# Nanobody mutations against an SCP2 domain-containing protein

The target is an SCP2 domain-containing protein from Candidatus Hakubella thermalkaliphila.

Target sequence: MTYAYGTAEWEKAYLEMVEKRLATVARPYILGSPEWVATYEKMIQESQEYKEAAKGWEGTVVIHIMANPALGLPEDSYLLLDLWHGECRSVRLVPREVGVKADYILSGELERWEAVTSGALNVTKAMMQGKIKLKGSLAKIVRYVKASTLLTEIATHIETRHLSQLSDEEREQYRKELNELKAEFGF

Starting nanobody, numbered sequentially along the chain: QVQLVETGGGLVQAGGSLRLSCAASGSTFSFNTMGWFRQAPGKEREFVATIGSILESTYYADSVKGRFTISRDNGKNMVYLQMHSLKPEDTAIYYCAASLRYARDREELYDYWGQGTQVTVSS

Predicted structure:
């Protein structure tokens, strides 16, 4: 990979990549794409309601989307939410070795996350039903259920296109883009 | 290279109004945050106002709240600062700034700066 995570060079290149994609990619955005993740980041950062609800929260949260090669996601994807005391410092796509070290990891199949972002699946209920697996303290997540609900609601407001909705041609083009991003950034 | 150019400064009497404009050479939507700072003679540069790119949420310094309004027009790649009820204490060079990160009032996170435009408020 061209850039090593945790360096200033990786961060600068990542931010420039996001800038370029936001300027050129049309809505709706594919769930979990860099432009989708950047939009999610911006909406969390601009949410005063989230800031208030999460004022005591400490810990990073990863959304772990399990690979689904048939739908165009050839490898697991890790979305790292850097959350602290009501602030969202960043939301980034990160390499597996970074994502697995988060304080809280919510793991699920692609279709589960599509259901969450469409409003059909509640994350807290999904964790209790075993549809989404949690690594980390469930008790702390329940204590901050209002913040967790706001993060889910924000995700449902993003103009989103799901991988299950793509044509075969669109999936192949997107797979190619994901491979290029992995070569540059490791994710 | 992104360039930011401020216009609209000038001399105005106390109680008057001015509208500052900031033209960006690239897409303003691509920045996370854009804002205005000001520097009066003999003072450190200080935060004035900031606006986000997606919800256009705003945040203001206490000294200008209720008198100044920041807005953006992504179609024209412009950011504006509408100033009302101006006071002599508002006299300063006003700078437009932009960040790829969520910067709000944290000056050190702004990567791109204009050259500034002078605002002078007479008694």
């Amino acid at each position: 990979m061209t850039y090593a995570y945790g360096t200033a060079e990786w961060e600068k290149a990542y931010l420039e990549m996001v800038e370029k994609r936001l300027a050129t990619v049309a809505r709706p955005y594919i769930l979990g794409s860099p432009e989708w993740v950047a939009t999610y980041e911006k909406m969390i950062q601009e949410s005063q309601e989230y800031k208030e609800a999460a004022k005591g929260w400490e810990g990073t949260v990863v959304i772990h989307i399990m690979a689904n090669p048939a739908l165009g996601l050839p490898e697991d994807s890790y979305l790292l939410l850097d959350l602290w005391h009501g602030e969202c410092r960043s939301v980034r796509l990160v390499p597996r070795e970074v994502g697995v070290k988060a304080d809280y990891i919510l793991s699920g199949e692609l279709e589960r996350w599509e259901a969450v972002t469409s409003g059909a699946l509640n994350v807290t209920k999904a964790m209790m039903q075993g549809k989404i697996k949690l690594k980390g303290s469930l008790a702390k997540i329940v204590r901050y259920v209002k913040a967790s609900t706001l993060l889910t609601e924000i995700a449902t407001h993003i103009e989103t296109r799901h991988l299950s909705q793509l044509s075969d041609e669109e999936r192949e083009q997107y797979r190619k883009e994901l491979n290029e991003l992995k070569a540059e950034f490791g994710f | 290279q992104v360039q930011l150019v401020e216009t609209g400064g000038g001399l105005v009497q106390a109680g008057g109004s001015l509208r500052l404009s900031c033209a960006a050479s690239g897409s303003t939507f691509s920045f996370n945050t854009m804002g205005w700072f000001r520097q009066a003679p003999g003072k450190e540069r200080e935060f004035v106002a900031t606006i986000g790119s997606i919800l256009e949420s705003t945040y203001y310094a206490d000294s200008v709240k209720g008198r100044f309004t920041i807005s953006r027009d992504n179609g024209k790649n412009m950011v504006y600062l509408q100033m009302h009820s101006l006071k002599p204490e508002d006299t300063a060079i006003y700078y437009c700034a932009a960040s790829l990160r969520y910067a709000r009032d944290r000056e050190e996170l702004y990567d791109y700066w204009g050259q500034g435009t002078q605002v002078t408020v007479s008694s």

Every structure and binding outcome here is a computer prediction, not a measurement.

1. Would mutating the binder's isoleucine 54 to phenylalanine, in CDR2, change binding from the baseline, the best design so far? Prediction: yes, binding is weaker. Ile54 rests against the target's Lys42 and Met43 and hydrogen-bonds through its backbone to Glu46. The variant cannot be placed reliably on the target, so there are no new contacts to explain the loss. The starting design remains the baseline.

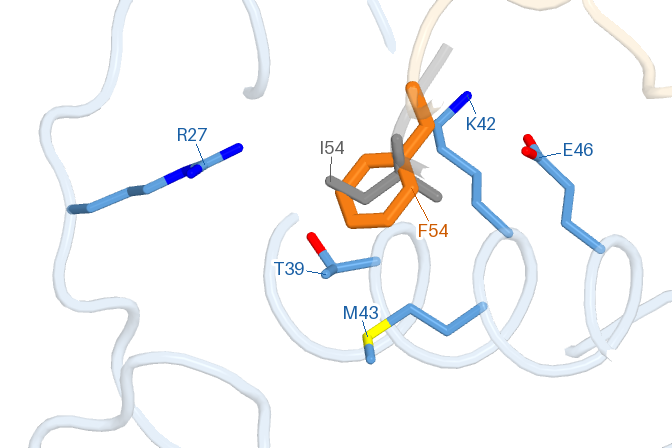
Isoleucine 54 to phenylalanine near target Lys42, Met43 and Glu46, with the old side chain gray, the new one orange and target residues blue. The close-ups each come from a single predicted structure, whose polar contacts are dashed; the text counts only contacts that most of the models share.

2. Does asparagine 32 to tyrosine, in CDR1, help or hurt? Prediction: it helps greatly. Asn32 lies against the target's Lys42 and hydrogen-bonds to Gln45, whereas Tyr32 contacts and hydrogen-bonds to the helical Glu19. The binder shifts, bringing its Thr28 onto target Leu22 and Ala23 and its Phe31 onto Leu22, while its Ser57 loses a backbone hydrogen bond to target Glu46. The gain plausibly comes from the ring and the new nonpolar packing together. This variant becomes the baseline.

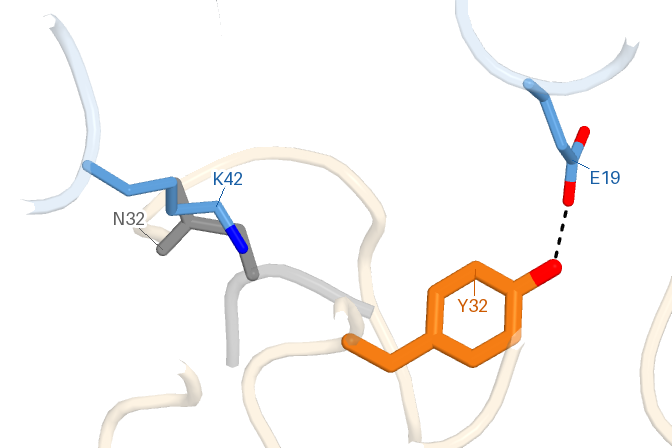
Asparagine 32 to tyrosine with target Glu19 and Lys42, the old binder laid onto the new pose.

3. Does arginine 101 to lysine, in CDR3, leave binding unchanged? Prediction: no, binding goes down. Both side chains lie against the target's Leu15. Elsewhere, binder Ser53 trades a hydrogen bond to target Lys42 for one to Glu46, and binder Ile54 reaches target Thr39. Since the charge is preserved, arginine's length or flat guanidinium group may be what counts. Arg101 stays.

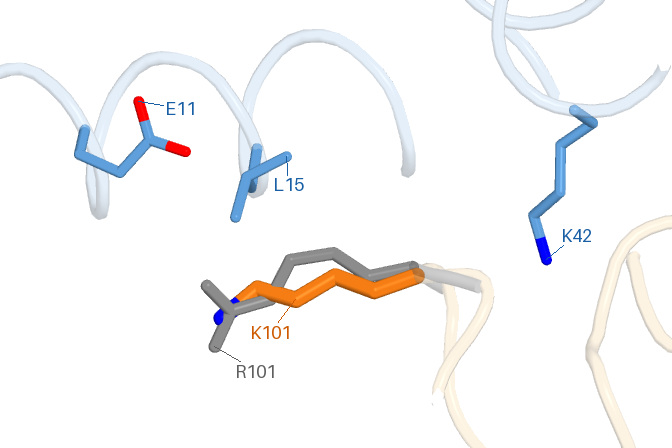
Arginine 101 to lysine beside target Glu11, Leu15 and Lys42.

4. How does serine 99 to glycine, in CDR3, affect affinity? Prediction: there is no discernible effect. Either residue only grazes the target's Lys42. Binder Ile54 gains contact with target Thr39, and binder Leu100 loses contact with target Val18. The serine hydroxyl appears to contribute little, and the baseline is unchanged.

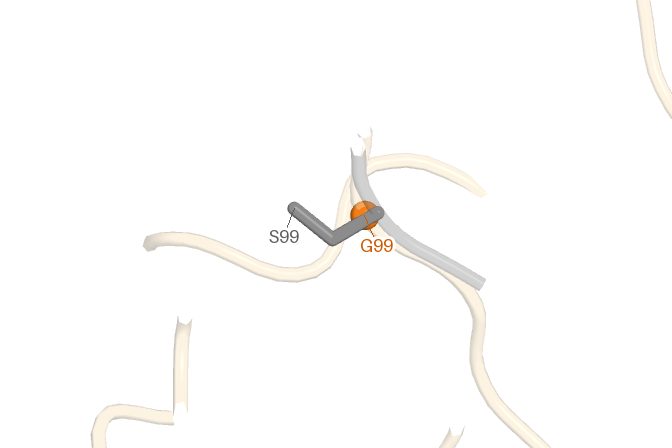
Serine 99 to glycine, with no target residue near enough to be drawn.

5. If the binder carried glycine 52 to arginine, in CDR2, would binding get stronger? Prediction: no, it would weaken sharply. Gly52 sits at the edge of the target's Glu46, and the variant has no dependable docked arrangement. Arginine can pair with glutamate, but a long side chain probably lacks room where the neighboring backbone approaches the target so closely. Gly52 is kept.

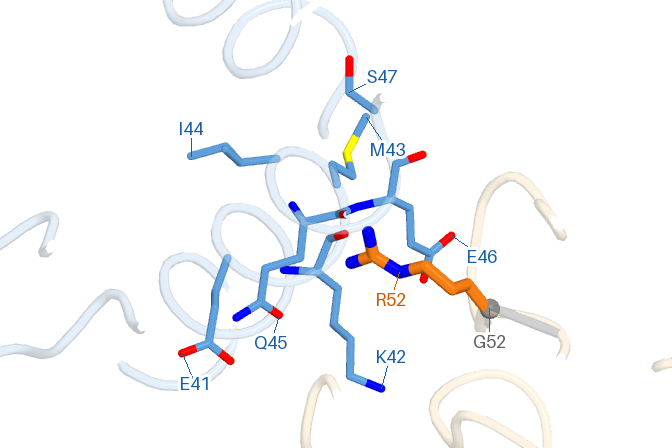
Glycine 52 to arginine near target Glu41 through Ser47, the variant laid onto the earlier design's pose.

6. With isoleucine 54 to serine, does binding drop? Prediction: no, it holds steady. Ser54 gives up contact with the target's Lys42 but keeps Met43 and the backbone hydrogen bond to Glu46. Binder Thr33 loses a hydrogen bond to target Lys42, while binder Ser57 regains its bond to Glu46, and binder Phe31 and Tyr112 meet target Tyr29 and Glu19, respectively. These gains may offset the losses. Ile54 remains in the baseline.

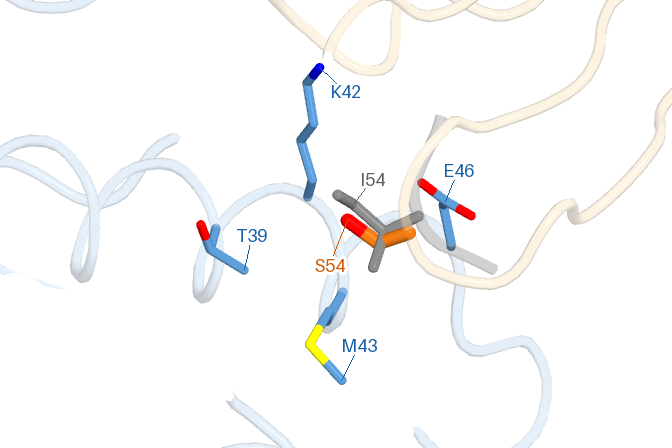
Isoleucine 54 to serine among target Thr39, Lys42, Met43 and Glu46.

7. Would glutamate 56 to valine, in CDR2, make the binder behave any differently from the baseline? Prediction: no, binding is essentially the same. Both residues hydrogen-bond to the target's Glu46 through their backbone, which likely explains why the side chain can lose its charge without consequence. The mutation is not adopted.

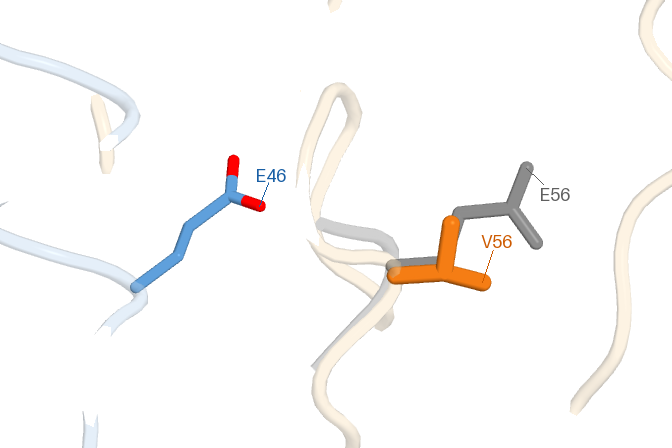
Glutamate 56 to valine next to target Glu46.

8. Does tyrosine 102 to glutamate, in CDR3, help or hurt? Prediction: it hurts. Glu102 still lies against the target's Gln45 and Glu46, but it replaces a ring with a negative charge beside Glu46, where repulsion is likely. Binder Leu100 also loses target Val18. New contacts from binder Ser27, Ser53 and Ile54 do not appear to compensate, and Tyr102 stays.

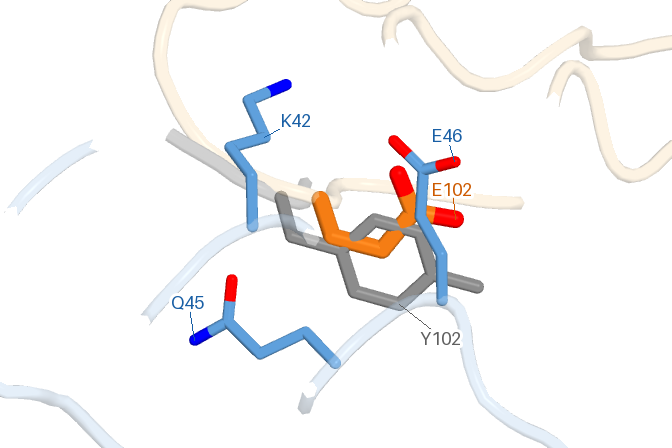
Tyrosine 102 to glutamate facing target Lys42, Gln45 and Glu46.

9. Does tyrosine 102 to phenylalanine leave binding unchanged? Prediction: yes, it is about the same. Phe102 covers the target's Gln45 and Glu46 as tyrosine does, and binder Ile54 picks up target Thr39. Together with round 8, this suggests that an uncharged ring suits the site and the hydroxyl is dispensable. The baseline keeps tyrosine.

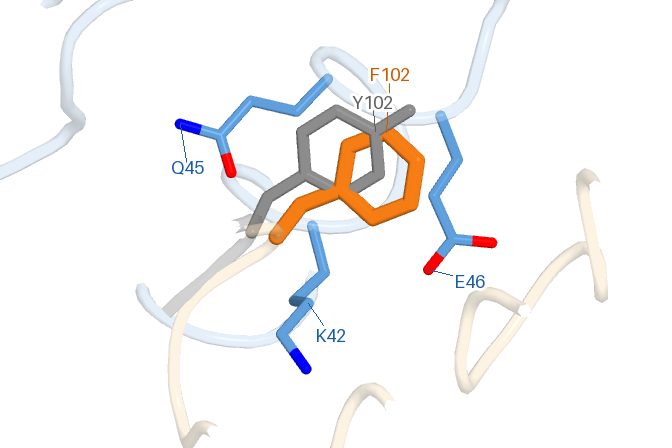
Tyrosine 102 to phenylalanine facing target Lys42, Gln45 and Glu46.

10. What does tyrosine 32 to arginine do to affinity? Prediction: affinity decreases steeply. Tyr32 contacts and hydrogen-bonds to the target's Glu19, and with arginine no convincing complex emerges. Although a salt bridge to Glu19 looks possible on paper, a flexible, charged chain may be unable to support the pose as the ring does. Tyr32 is retained.

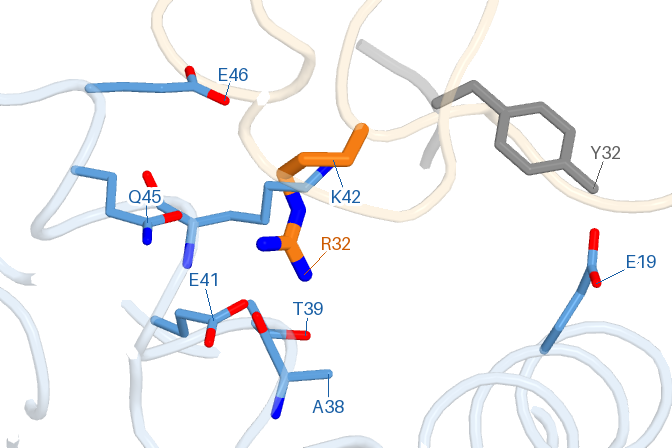
Tyrosine 32 to arginine near target Glu19 and Lys42, the variant laid onto the earlier design's pose.

11. If the present baseline carried isoleucine 54 to phenylalanine, would binding get stronger? Prediction: yes, it would. Phe54 preserves isoleucine's contacts with the target's Lys42 and Met43 and its backbone hydrogen bond to Glu46, and extends to Thr39. Binder Tyr112 also settles against target Glu19. The same mutation weakens predicted binding in round 1, so the pose that comes with Tyr32 probably lets the ring lie across this helical surface. The variant with Tyr32 and Phe54 becomes the baseline.

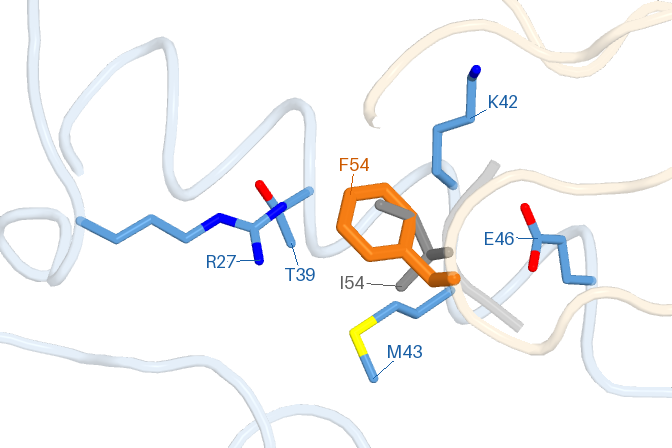
Isoleucine 54 to phenylalanine among target Arg27, Thr39, Lys42, Met43 and Glu46.

12. With arginine 101 to lysine on this baseline, does binding drop? Prediction: yes, it drops. Arg101 rests on the target's Leu15, despite lying near the similarly charged Arg92. Lys101 only brushes Leu15 and Lys42. Looser packing may contribute, although lysine also fares worse in round 3 with the Leu15 contact intact. Arg101 stays.

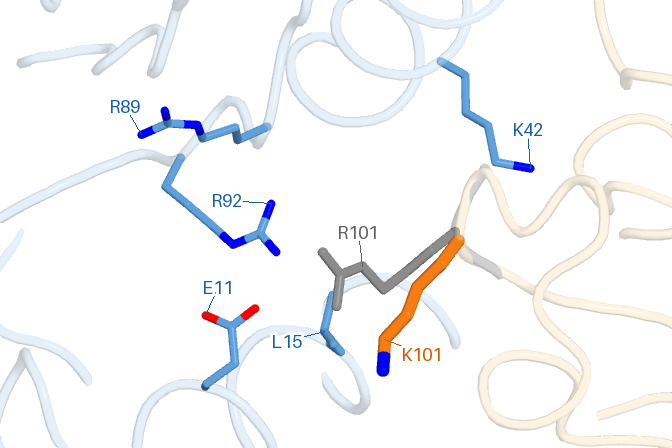
Arginine 101 to lysine near target Leu15, Lys42 and Arg92.

13. Would serine 57 to threonine, in CDR2, alter binding relative to the baseline? Prediction: no, not appreciably. Ser57 hardly reaches the target's Glu46, while Thr57 hydrogen-bonds to that residue's backbone and contacts both Glu46 and Gln48. The added contacts bring no modelled benefit, perhaps because they lie at the rim of the interface. Ser57 is kept.

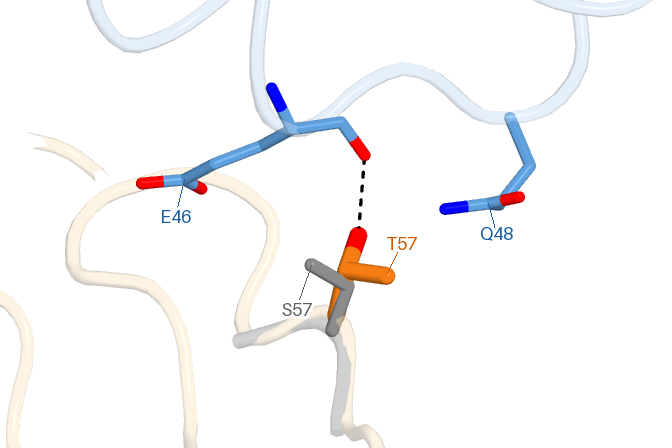
Serine 57 to threonine beside target Glu46 and Gln48.

14. Does serine 99 to glycine help or hurt now that Phe54 is present? Prediction: neither. Serine's glancing contact with the target's Lys42 becomes a hydrogen bond from the glycine backbone. As in round 4, the side chain seems expendable, and the baseline stands.

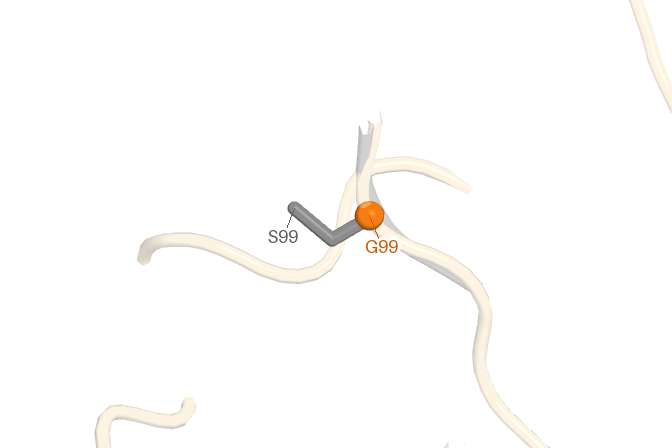
Serine 99 to glycine, with no target residue within drawing range.

15. Does serine 53 to threonine, in CDR2, leave binding unchanged? Prediction: no, binding goes down. Both residues hydrogen-bond to the target's Glu46 through backbone and side chain, so the contacts do not explain the decline. Threonine's extra methyl group might strain this closely fitted loop. Ser53 stays.

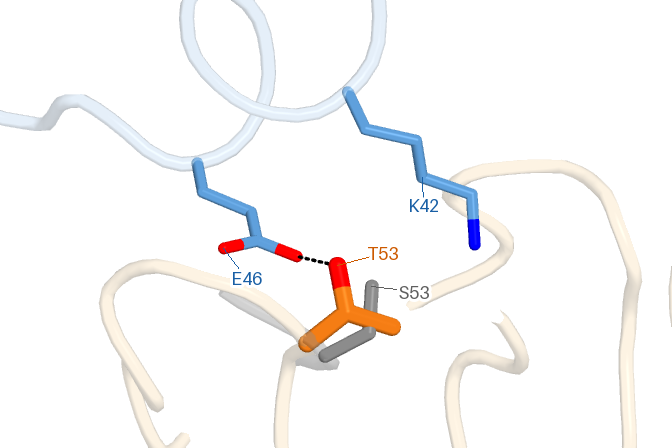
Serine 53 to threonine beside target Lys42 and Glu46.

16. How does tyrosine 32 to phenylalanine affect affinity? Prediction: it has no discernible effect. Tyrosine's hydrogen bond to the target's Glu19 disappears, but Phe32 lies against the same residue. With asparagine and arginine both faring much worse than tyrosine, the aromatic ring appears to be the important feature. The baseline keeps Tyr32.

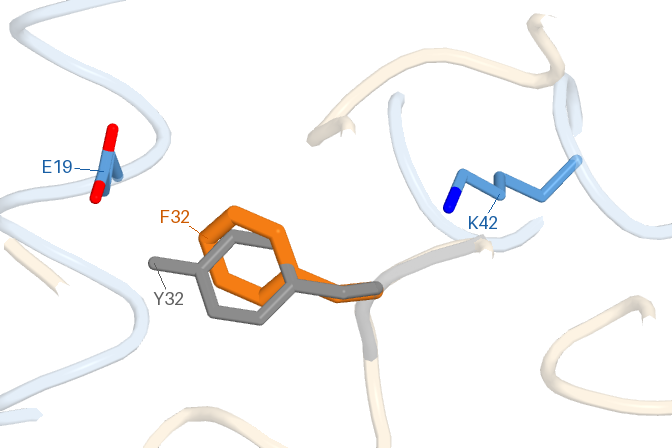
Tyrosine 32 to phenylalanine with target Glu19 and Lys42.

17. If the binder carried arginine 101 to glycine, would binding get stronger? Prediction: no, it would weaken greatly. Gly101 removes the like charge near the target's Arg92, but it abandons Leu15 and only skims Lys42. The lost packing, perhaps along with a more flexible CDR3, seems to outweigh any relief from repulsion. Arg101 is retained.

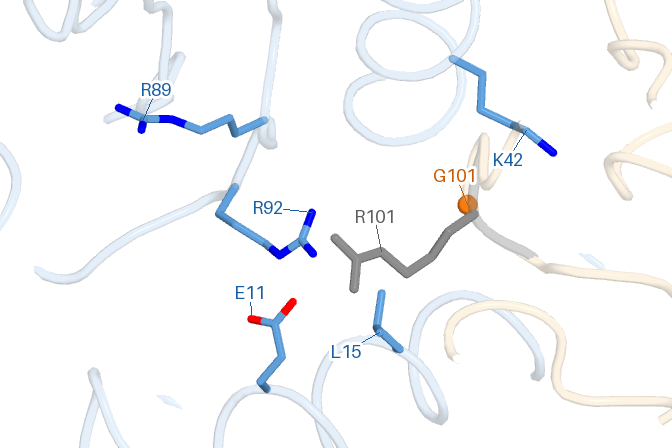
Arginine 101 to glycine near target Leu15, Lys42 and Arg92.

18. With serine 99 to asparagine, does binding drop? Prediction: yes, by a large margin. Asn99, like serine, makes only marginal contact with the target's Lys42. Binder Arg101 even gains a salt bridge to target Glu41 and a hydrogen bond to the backbone of Arg89, so the contacts do not account for the loss. Since glycine is tolerated, the larger asparagine may distort CDR3. Ser99 stays.

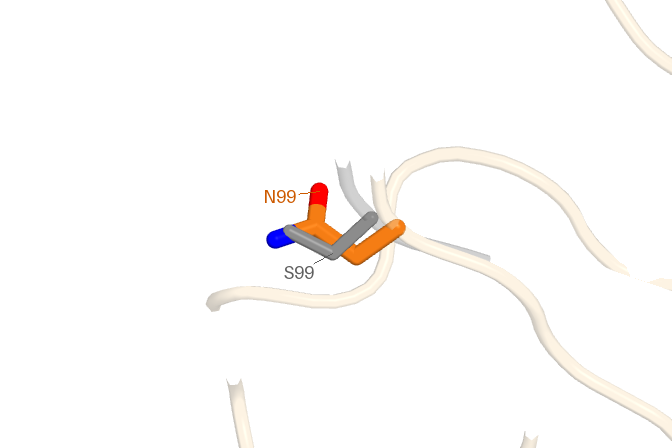
Serine 99 to asparagine, with no target residue close enough to appear.

The best design overall comes from round 11 and carries asparagine 32 to tyrosine and isoleucine 54 to phenylalanine. It is predicted to bind far better than the start, with moderate confidence in the modelled interface.

Final sequence: QVQLVETGGGLVQAGGSLRLSCAASGSTFSFYTMGWFRQAPGKEREFVATIGSFLESTYYADSVKGRFTISRDNGKNMVYLQMHSLKPEDTAIYYCAASLRYARDREELYDYWGQGTQVTVSS

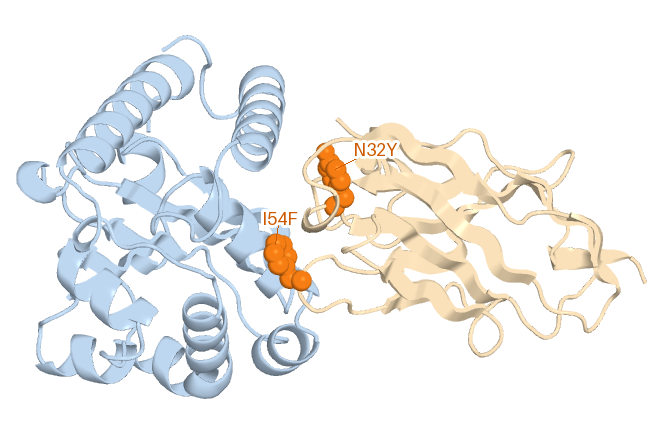
The final complex, with the target pale blue, the binder pale orange and the side chains that differ from the start as orange spheres.

The predictions favor a binder that covers the target's helical surface with aromatic rings. Position 32 wants tyrosine or phenylalanine against target Glu19. With Tyr32 in place, position 54 does best with phenylalanine across target Thr39, Lys42 and Met43. Position 102 suits either ring over target Gln45 and Glu46, and position 101 prefers arginine against target Leu15. Binder residues 53 to 55 hold target Glu46 with backbone hydrogen bonds, while binder Thr28, Phe31 and Leu100 supply further packing, though those three are never mutated.

The predictions also favor small residues at three binder positions: glycine at 52, serine at 53, and serine or glycine at 99. Positions 56 and 57 tolerate the substitutions tried. The changes to avoid are arginine at 32 or 52, threonine at 53, asparagine at 99, lysine or glycine at 101, and a negative charge at 102 beside the target's Glu46.